User: The target is the response regulator MprA from Geobacteraceae: MSIVKVLLIEDNSDDEFLALRTLKKMGFFDVKVARDGREAINMLLGDESAGLPPQIDPPSFMLLDLRLPKLDGLEVLRKLRSSGRTSGVPVYVLTSSEDPHDKEVCKNLGVIAFLPKPLTVDVFQSVLQSSAG
The starting antibody Fv is: VH: EVQLVESGGGLVQPGGSLRLSCAASGFTINTYTINWVRQAPGKGLEWVGQIFVFGPFVTTHYAESVKGRFTISRDDSKNSLYLQMNSLKTEDTAVYYCARGDDDNNSPFAYWGQGTTVTVSS VL: DIVMTQTPLSLSVTPGQPASISCKSSQSSVNSTGITDYNWVLQKPGQSPQRLIYENSNRSSGVPDRFSGSGSGTDFTLKISRVEAEDVGVYYCMQYGSLSTFGQGTKLEIK

The predicted pose of the binder on its target:
Amino acid sequence: MSIVKVLLIEDNSDDEFLALRTLKKMGFFDVKVARDGREAINMLLGDESAGLPPQIDPPSFMLLDLRLPKLDGLEVLRKLRSSGRTSGVPVYVLTSSEDPHDKEVCKNLGVIAFLPKPLTVDVFQSVLQSSAG
Amino acid sequence: EVQLVESGGGLVQPGGSLRLSCAASGFTINTYTINWVRQAPGKGLEWVGQIFVFGPFVTTHYAESVKGRFTISRDDSKNSLYLQMNSLKTEDTAVYYCARGDDDNNSPFAYWGQGTTVTVSS
Amino acid sequence: DIVMTQTPLSLSVTPGQPASISCKSSQSSVNSTGITDYNWVLQKPGQSPQRLIYENSNRSSGVPDRFSGSGSGTDFTLKISRVEAEDVGVYYCMQYGSLSTFGQGTKLEIK
């Protein structure tokens, strides 16, 4: 029996609330939240300049908002993919829009899917229906 | 129409094992959170556990009273859920229900089966 | 472990009169969002349970508007504005979470 661990990377408190509510409905109760890109990197990879180790084990998957303060989501994703500790972690991108450029970059960085905001169980399920085609 | 039908109940001795089934019709079981709930004779409802599956991720949670003894699993080919009950005790005697979440963001307990009876007695 | 305490455990009501059932959780919500997810379930005599209220205050489809749920934190209430004969049964509150928990039930009878 393994516990599914989730990292939500989201700076907007309303979007955070809606995501956490949906994750709870899906039975994901072990959720950590990072509210900017630097916090996410510090949690997952630590802070080399301060000599600090990672704060959490790599999650089972991540929900990543690309628009983050301090370190943006694409930069976070690049750093995670370049580190052996986190390079294989499944990533789902939370987005308010479907910018084709962002989609292409994320696709090349191995993002599983884009999930429109607000996050709902139906939004998550749409990923499975698309992959069945 | 949405239906859940529990089966597999019966009489078993303490220490024995039993597997209950929850057969779903009118929906695909893999898209909803499913809970097991039991009710001992003359007593109230007791939550047993839940399962939800999303892609490769499976979430299961169990009541402390059954953790380590009961396992929830799923067979998508039969559109069915199972409750494997091991090391059964007399206090496990109950009617066992499965219950599905709704279509409003998968809120729990929207649909219930009729129940199946498990009796653990020497 | 979370304990859900219902009061009263038994209720005898004259038809047309209001009824109120209290549910208290042994643990307050302390997560970053304060999300609570309380449900009310009715089991009529000889029947499987049925959900009345979900997510604290939302009525399930087909549930009459004389049923209402309210509350926050650890204190939740189900109200029936006018009890009818069909309302007889046992009412359970339930907190949904990683360790979901039912209250002990409140039996409602007609006087």

Advisor: All structures and outcomes here are computed predictions, not measurements.

User: Numbering runs sequentially along each chain, with H: for heavy, L: for light and no prefix for the target. L:I35 rests against F17, L20 and R21. After L:I35Y, does predicted binding go down?

Advisor: No, it stays level, so the start remains the parent. Tyrosine keeps F17 and R21 and trades L20 for K24, suggesting that a ring can also cover this helix.

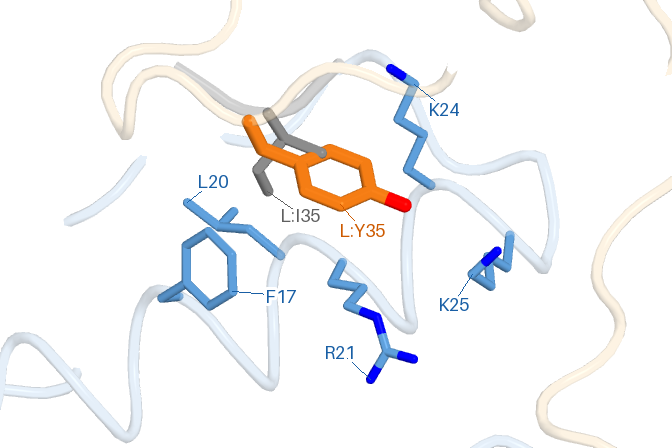
L:I35Y is shown with the old side chain gray, the new one orange, and target residues F17, L20, R21, K24 and K25 blue. In every panel, a dashed line is a polar contact in that particular model; the text goes by what most predictions agree on, which may be fewer bonds.

User: H:S107 hydrogen-bonds to K25. Tell me plainly whether H:S107L helps or harms.

Advisor: Neither, really, in the prediction. The pose shifts and leucine lies against K25, perhaps offsetting the lost hydrogen bond with nonpolar contact.

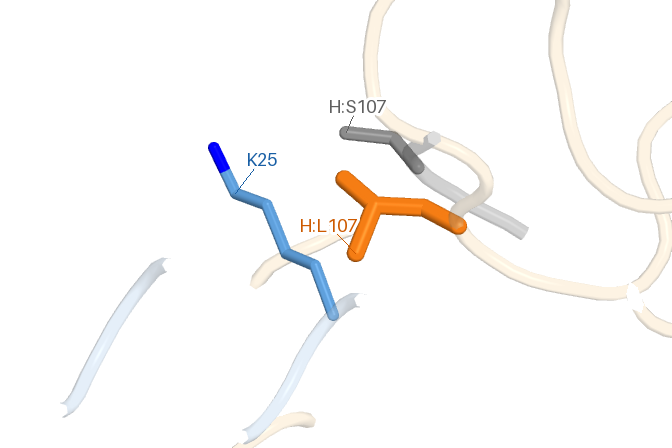
H:S107L is shown beside K25.

User: L:S98 touches F29. Is binding stronger or weaker with L:S98T?

Advisor: Weaker, as modelled. Threonine still meets F29, but heavy-chain contacts with S60, F124 and Q125 disappear. Branching next to the backbone may fit poorly here.

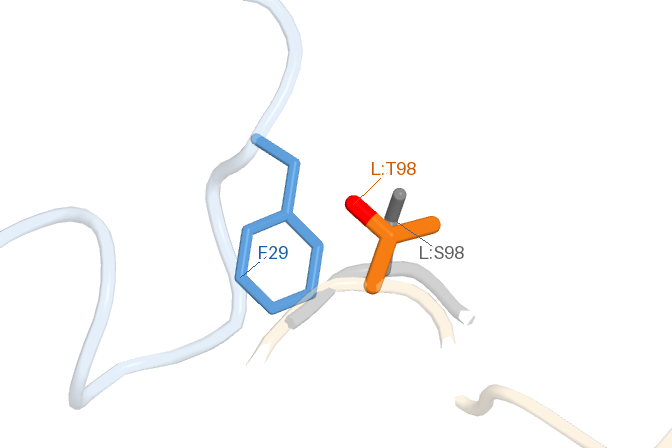
L:S98T is shown beside F29.

User: Does binding drop with L:S98L, at that same F29 contact?

Advisor: No, it is predicted to hold. Leucine also meets F29 and, branching farther out, may fit more easily than threonine. The contacts alone do not explain the difference.

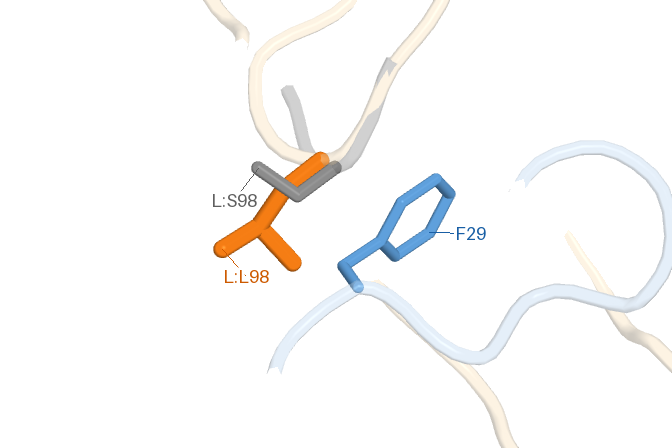
L:S98L is shown beside F29.

User: L:N31 has no steady target contact. Does L:N31D help or harm?

Advisor: It helps predicted binding greatly, and this mutant becomes the parent. Aspartate packs against K24 and F29 and forms a salt bridge with K24. Heavy-chain contacts also rearrange, but the same changes bring no gain with H:S107L or L:S98L, so the new charge pair and its packing are the likely cause.

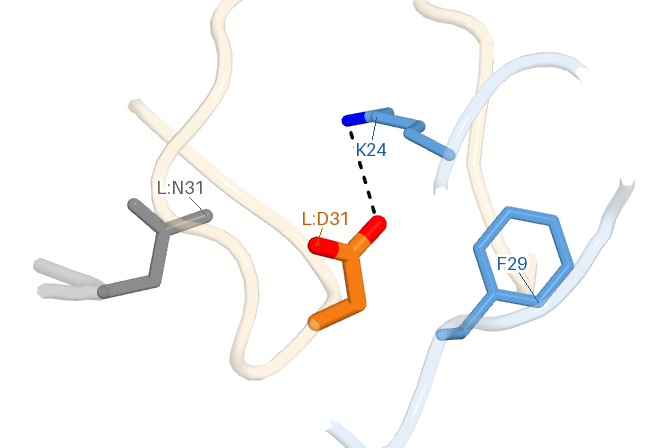
L:N31D is shown with K24 and F29, the old binder overlaid on the new pose.

User: The backbone of H:T31 now hydrogen-bonds to Q125. Pick the word for H:T31G: stronger or weaker?

Advisor: Neither; computed binding is about equal, so threonine stays. Glycine only grazes Q125, but H:P56 reaches L128, and H:S107 and L:D37 engage K25, possibly compensating.

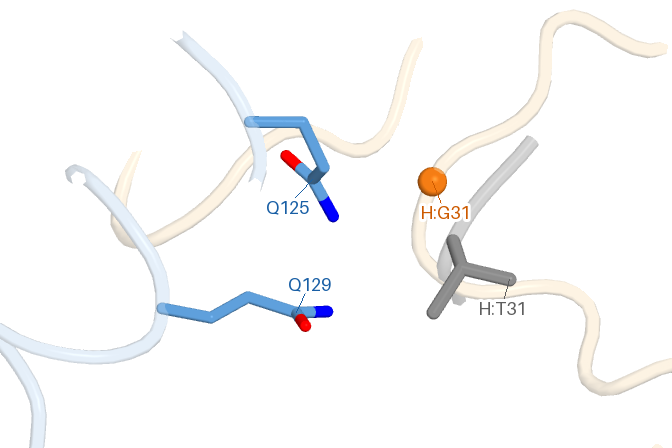
H:T31G is shown with Q125 and Q129.

User: H:F57 sits against V4, F28, F61 and L128. Does binding fall after H:F57Y?

Advisor: No, the prediction stays level. Tyrosine keeps the same partners, which suggests that the ring does the work on this hydrophobic patch and the hydroxyl adds little.

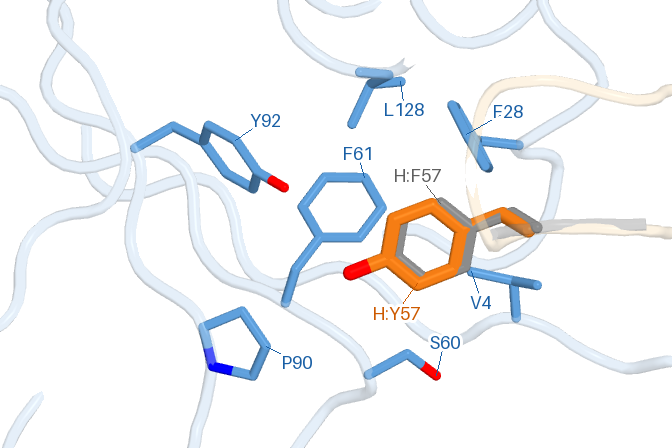
H:F57Y is shown with V4, F28, S60, F61, P90, Y92 and L128.

User: L:S98 still touches F29. Does L:S98L help or harm on the parent carrying L:N31D?

Advisor: Neither, by the prediction, so serine stays. Leucine keeps the F29 contact. Heavy-chain hydrogen bonds to V121 and K25 appear while one from L:Y96 to K24 goes, apparently an even trade.

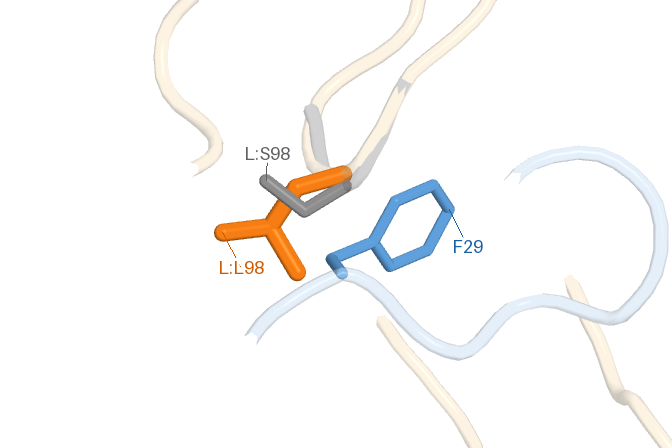
L:S98L is drawn with F29.

User: L:I35 covers F17, L20, R21 and K24, and its backbone hydrogen-bonds to K24. Is the L:I35E mutant stronger or weaker?

Advisor: Weaker, as predicted. Glutamate keeps F17 and the backbone bond but gives up the other packing, and L:D31 loses its salt bridge to K24. Despite the positive charges nearby, this position seems to need the broad nonpolar surface that isoleucine or tyrosine supplies.

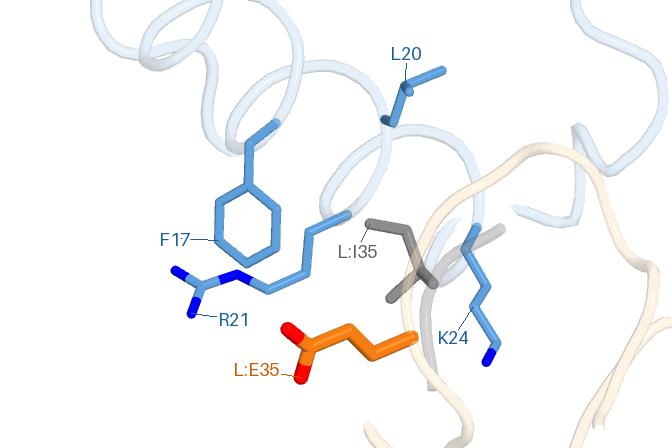
L:I35E is shown with F17, L20, R21 and K24.

User: H:F52 lies against M26, G27 and F29. Does binding go down after H:F52S?

Advisor: No, predicted binding goes up instead, and this mutant becomes the parent. Serine hardly reaches M26 and G27, but H:Q50 now meets F29 and H:F57 meets S60. Removing the bulky ring may let its neighbours settle against the target's loops.

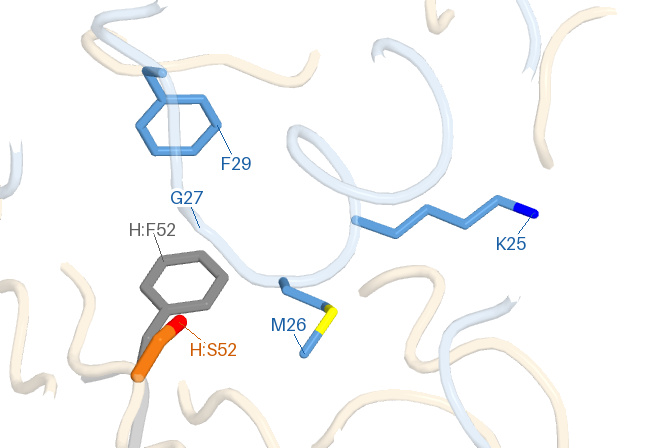
H:F52S is shown with K25, M26, G27 and F29.

User: L:G97 only brushes K24 and F29. Tell me whether L:G97I helps or harms.

Advisor: It harms modelled binding. Isoleucine makes little contact itself, while H:Q50 loses F29 and L:D31 stops packing against K24 and F29. The added bulk probably disturbs how these neighbours sit.

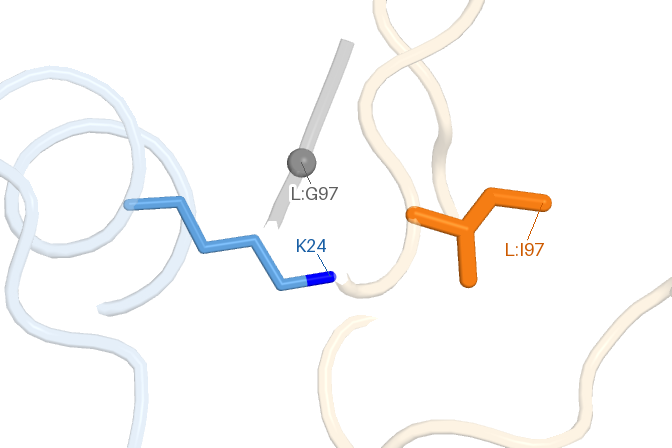
L:G97I is shown with K24, the old binder overlaid on the new pose.

User: L:V30 just grazes K24. Stronger or weaker with L:V30K?

Advisor: Neither; the predictions are about equal. Lysine finds no steady partner and may point into solvent. L:D31 loses its packing against K24 but keeps the salt bridge, which seems to matter more.

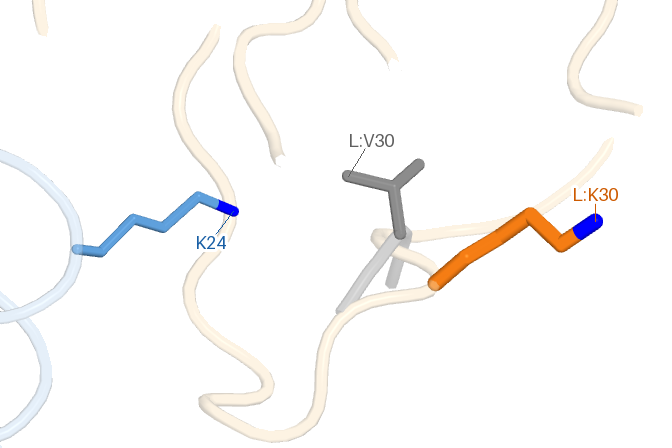
L:V30K is shown near K24.

User: H:N30 makes no lasting target contact. Does H:N30D lower binding?

Advisor: No, it is expected to stay level, so asparagine remains. Aspartate only skims Q129, and its charge probably adds little without a positive partner.

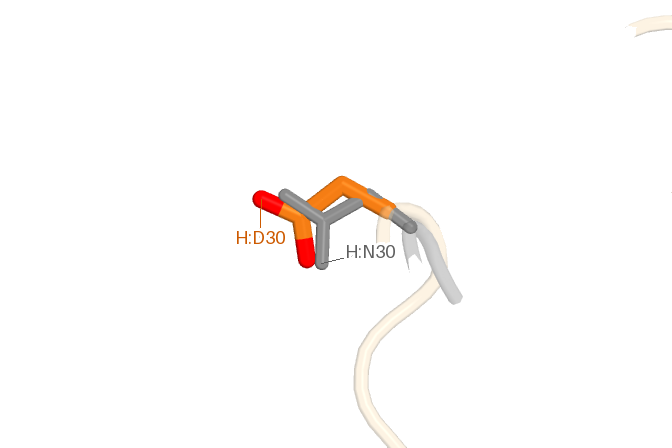
H:N30D is shown with no target residue close enough to draw.

User: H:T31 still hydrogen-bonds to Q125 through its backbone. With H:F52S in the parent, does H:T31G help or harm?

Advisor: It helps predicted binding and is carried forward. Glycine itself scarcely contacts Q125, but H:N30 and the H:G55 backbone now hydrogen-bond to that residue, and H:P56 packs against L128. Glycine may let the heavy-chain loops settle along this helix. Since the same mutation is neutral alongside H:F52, the benefit seems to depend on the smaller H:S52.

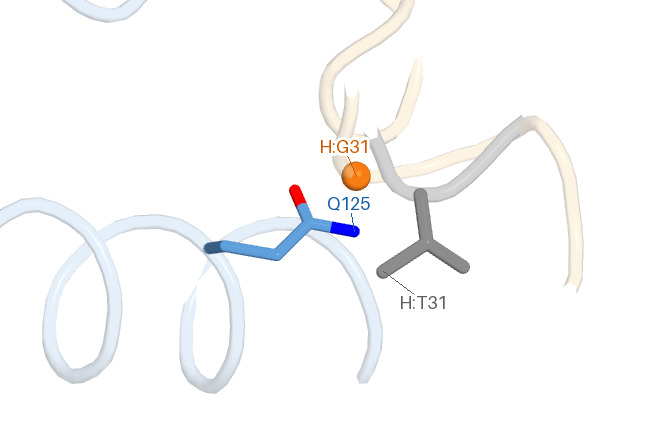
H:T31G is shown beside Q125.

User: L:E55 forms salt bridges with R21 and K25. Is binding stronger or weaker with L:E55D?

Advisor: About equal, as computed, so glutamate stays. The shorter aspartate reaches only K25, but that lysine gains a salt bridge from L:D37 and a hydrogen bond from H:S107, perhaps making up for R21.

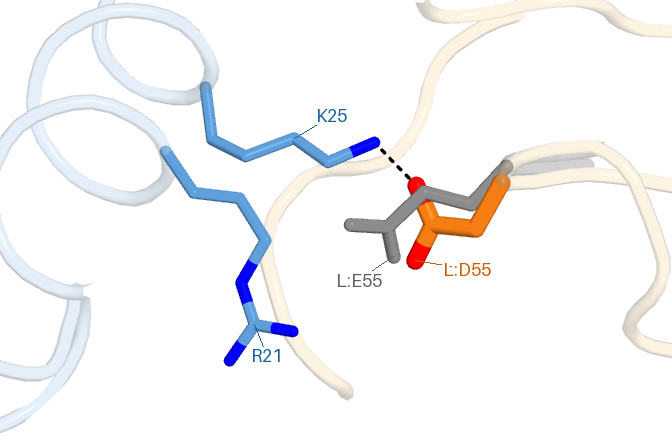
L:E55D is shown with R21 and K25.

User: Which design is best overall?

Advisor: The H:T31G/H:F52S/L:N31D mutant, which has a confidently modelled interface and is predicted to bind far better than the start: VH: EVQLVESGGGLVQPGGSLRLSCAASGFTINGYTINWVRQAPGKGLEWVGQISVFGPFVTTHYAESVKGRFTISRDDSKNSLYLQMNSLKTEDTAVYYCARGDDDNNSPFAYWGQGTTVTVSS VL: DIVMTQTPLSLSVTPGQPASISCKSSQSSVDSTGITDYNWVLQKPGQSPQRLIYENSNRSSGVPDRFSGSGSGTDFTLKISRVEAEDVGVYYCMQYGSLSTFGQGTKLEIK

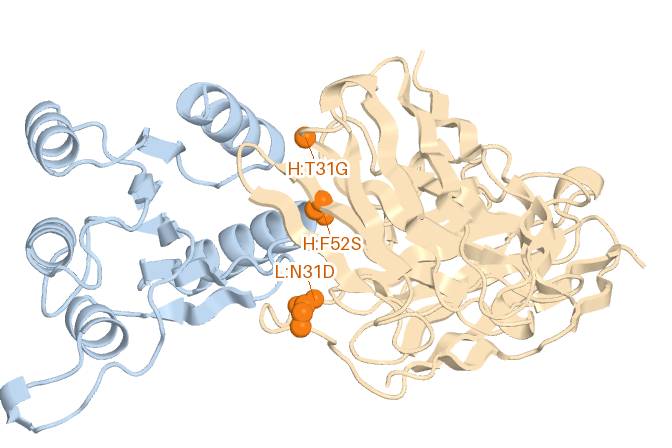
The whole complex is shown with the target pale blue, the binder pale orange and the side chains that differ from the start as orange spheres.

User: What does this target want from a binder?

Advisor: The predictions favor acidic side chains placed to meet its basic helix: aspartate at L:31 for K24, and either glutamate or aspartate at L:55 for K25. They also favor nonpolar cover, with isoleucine or tyrosine at L:35 over F17, and an aromatic ring at H:57 against V4, F28, F61 and L128. F29 draws contacts from both chains, including H:Q50, H:H61, L:D31 and L:Y96.

Small residues are favored where they seem to let neighbours reach the target: glycine at L:97, serine at H:52 and, with that serine present, glycine at H:31, which goes with hydrogen bonds from H:N30 and H:G55 to Q125. The predictions argue against glutamate at L:35, isoleucine at L:97 and threonine at L:98, and show no gain from adding a charge that has no partner.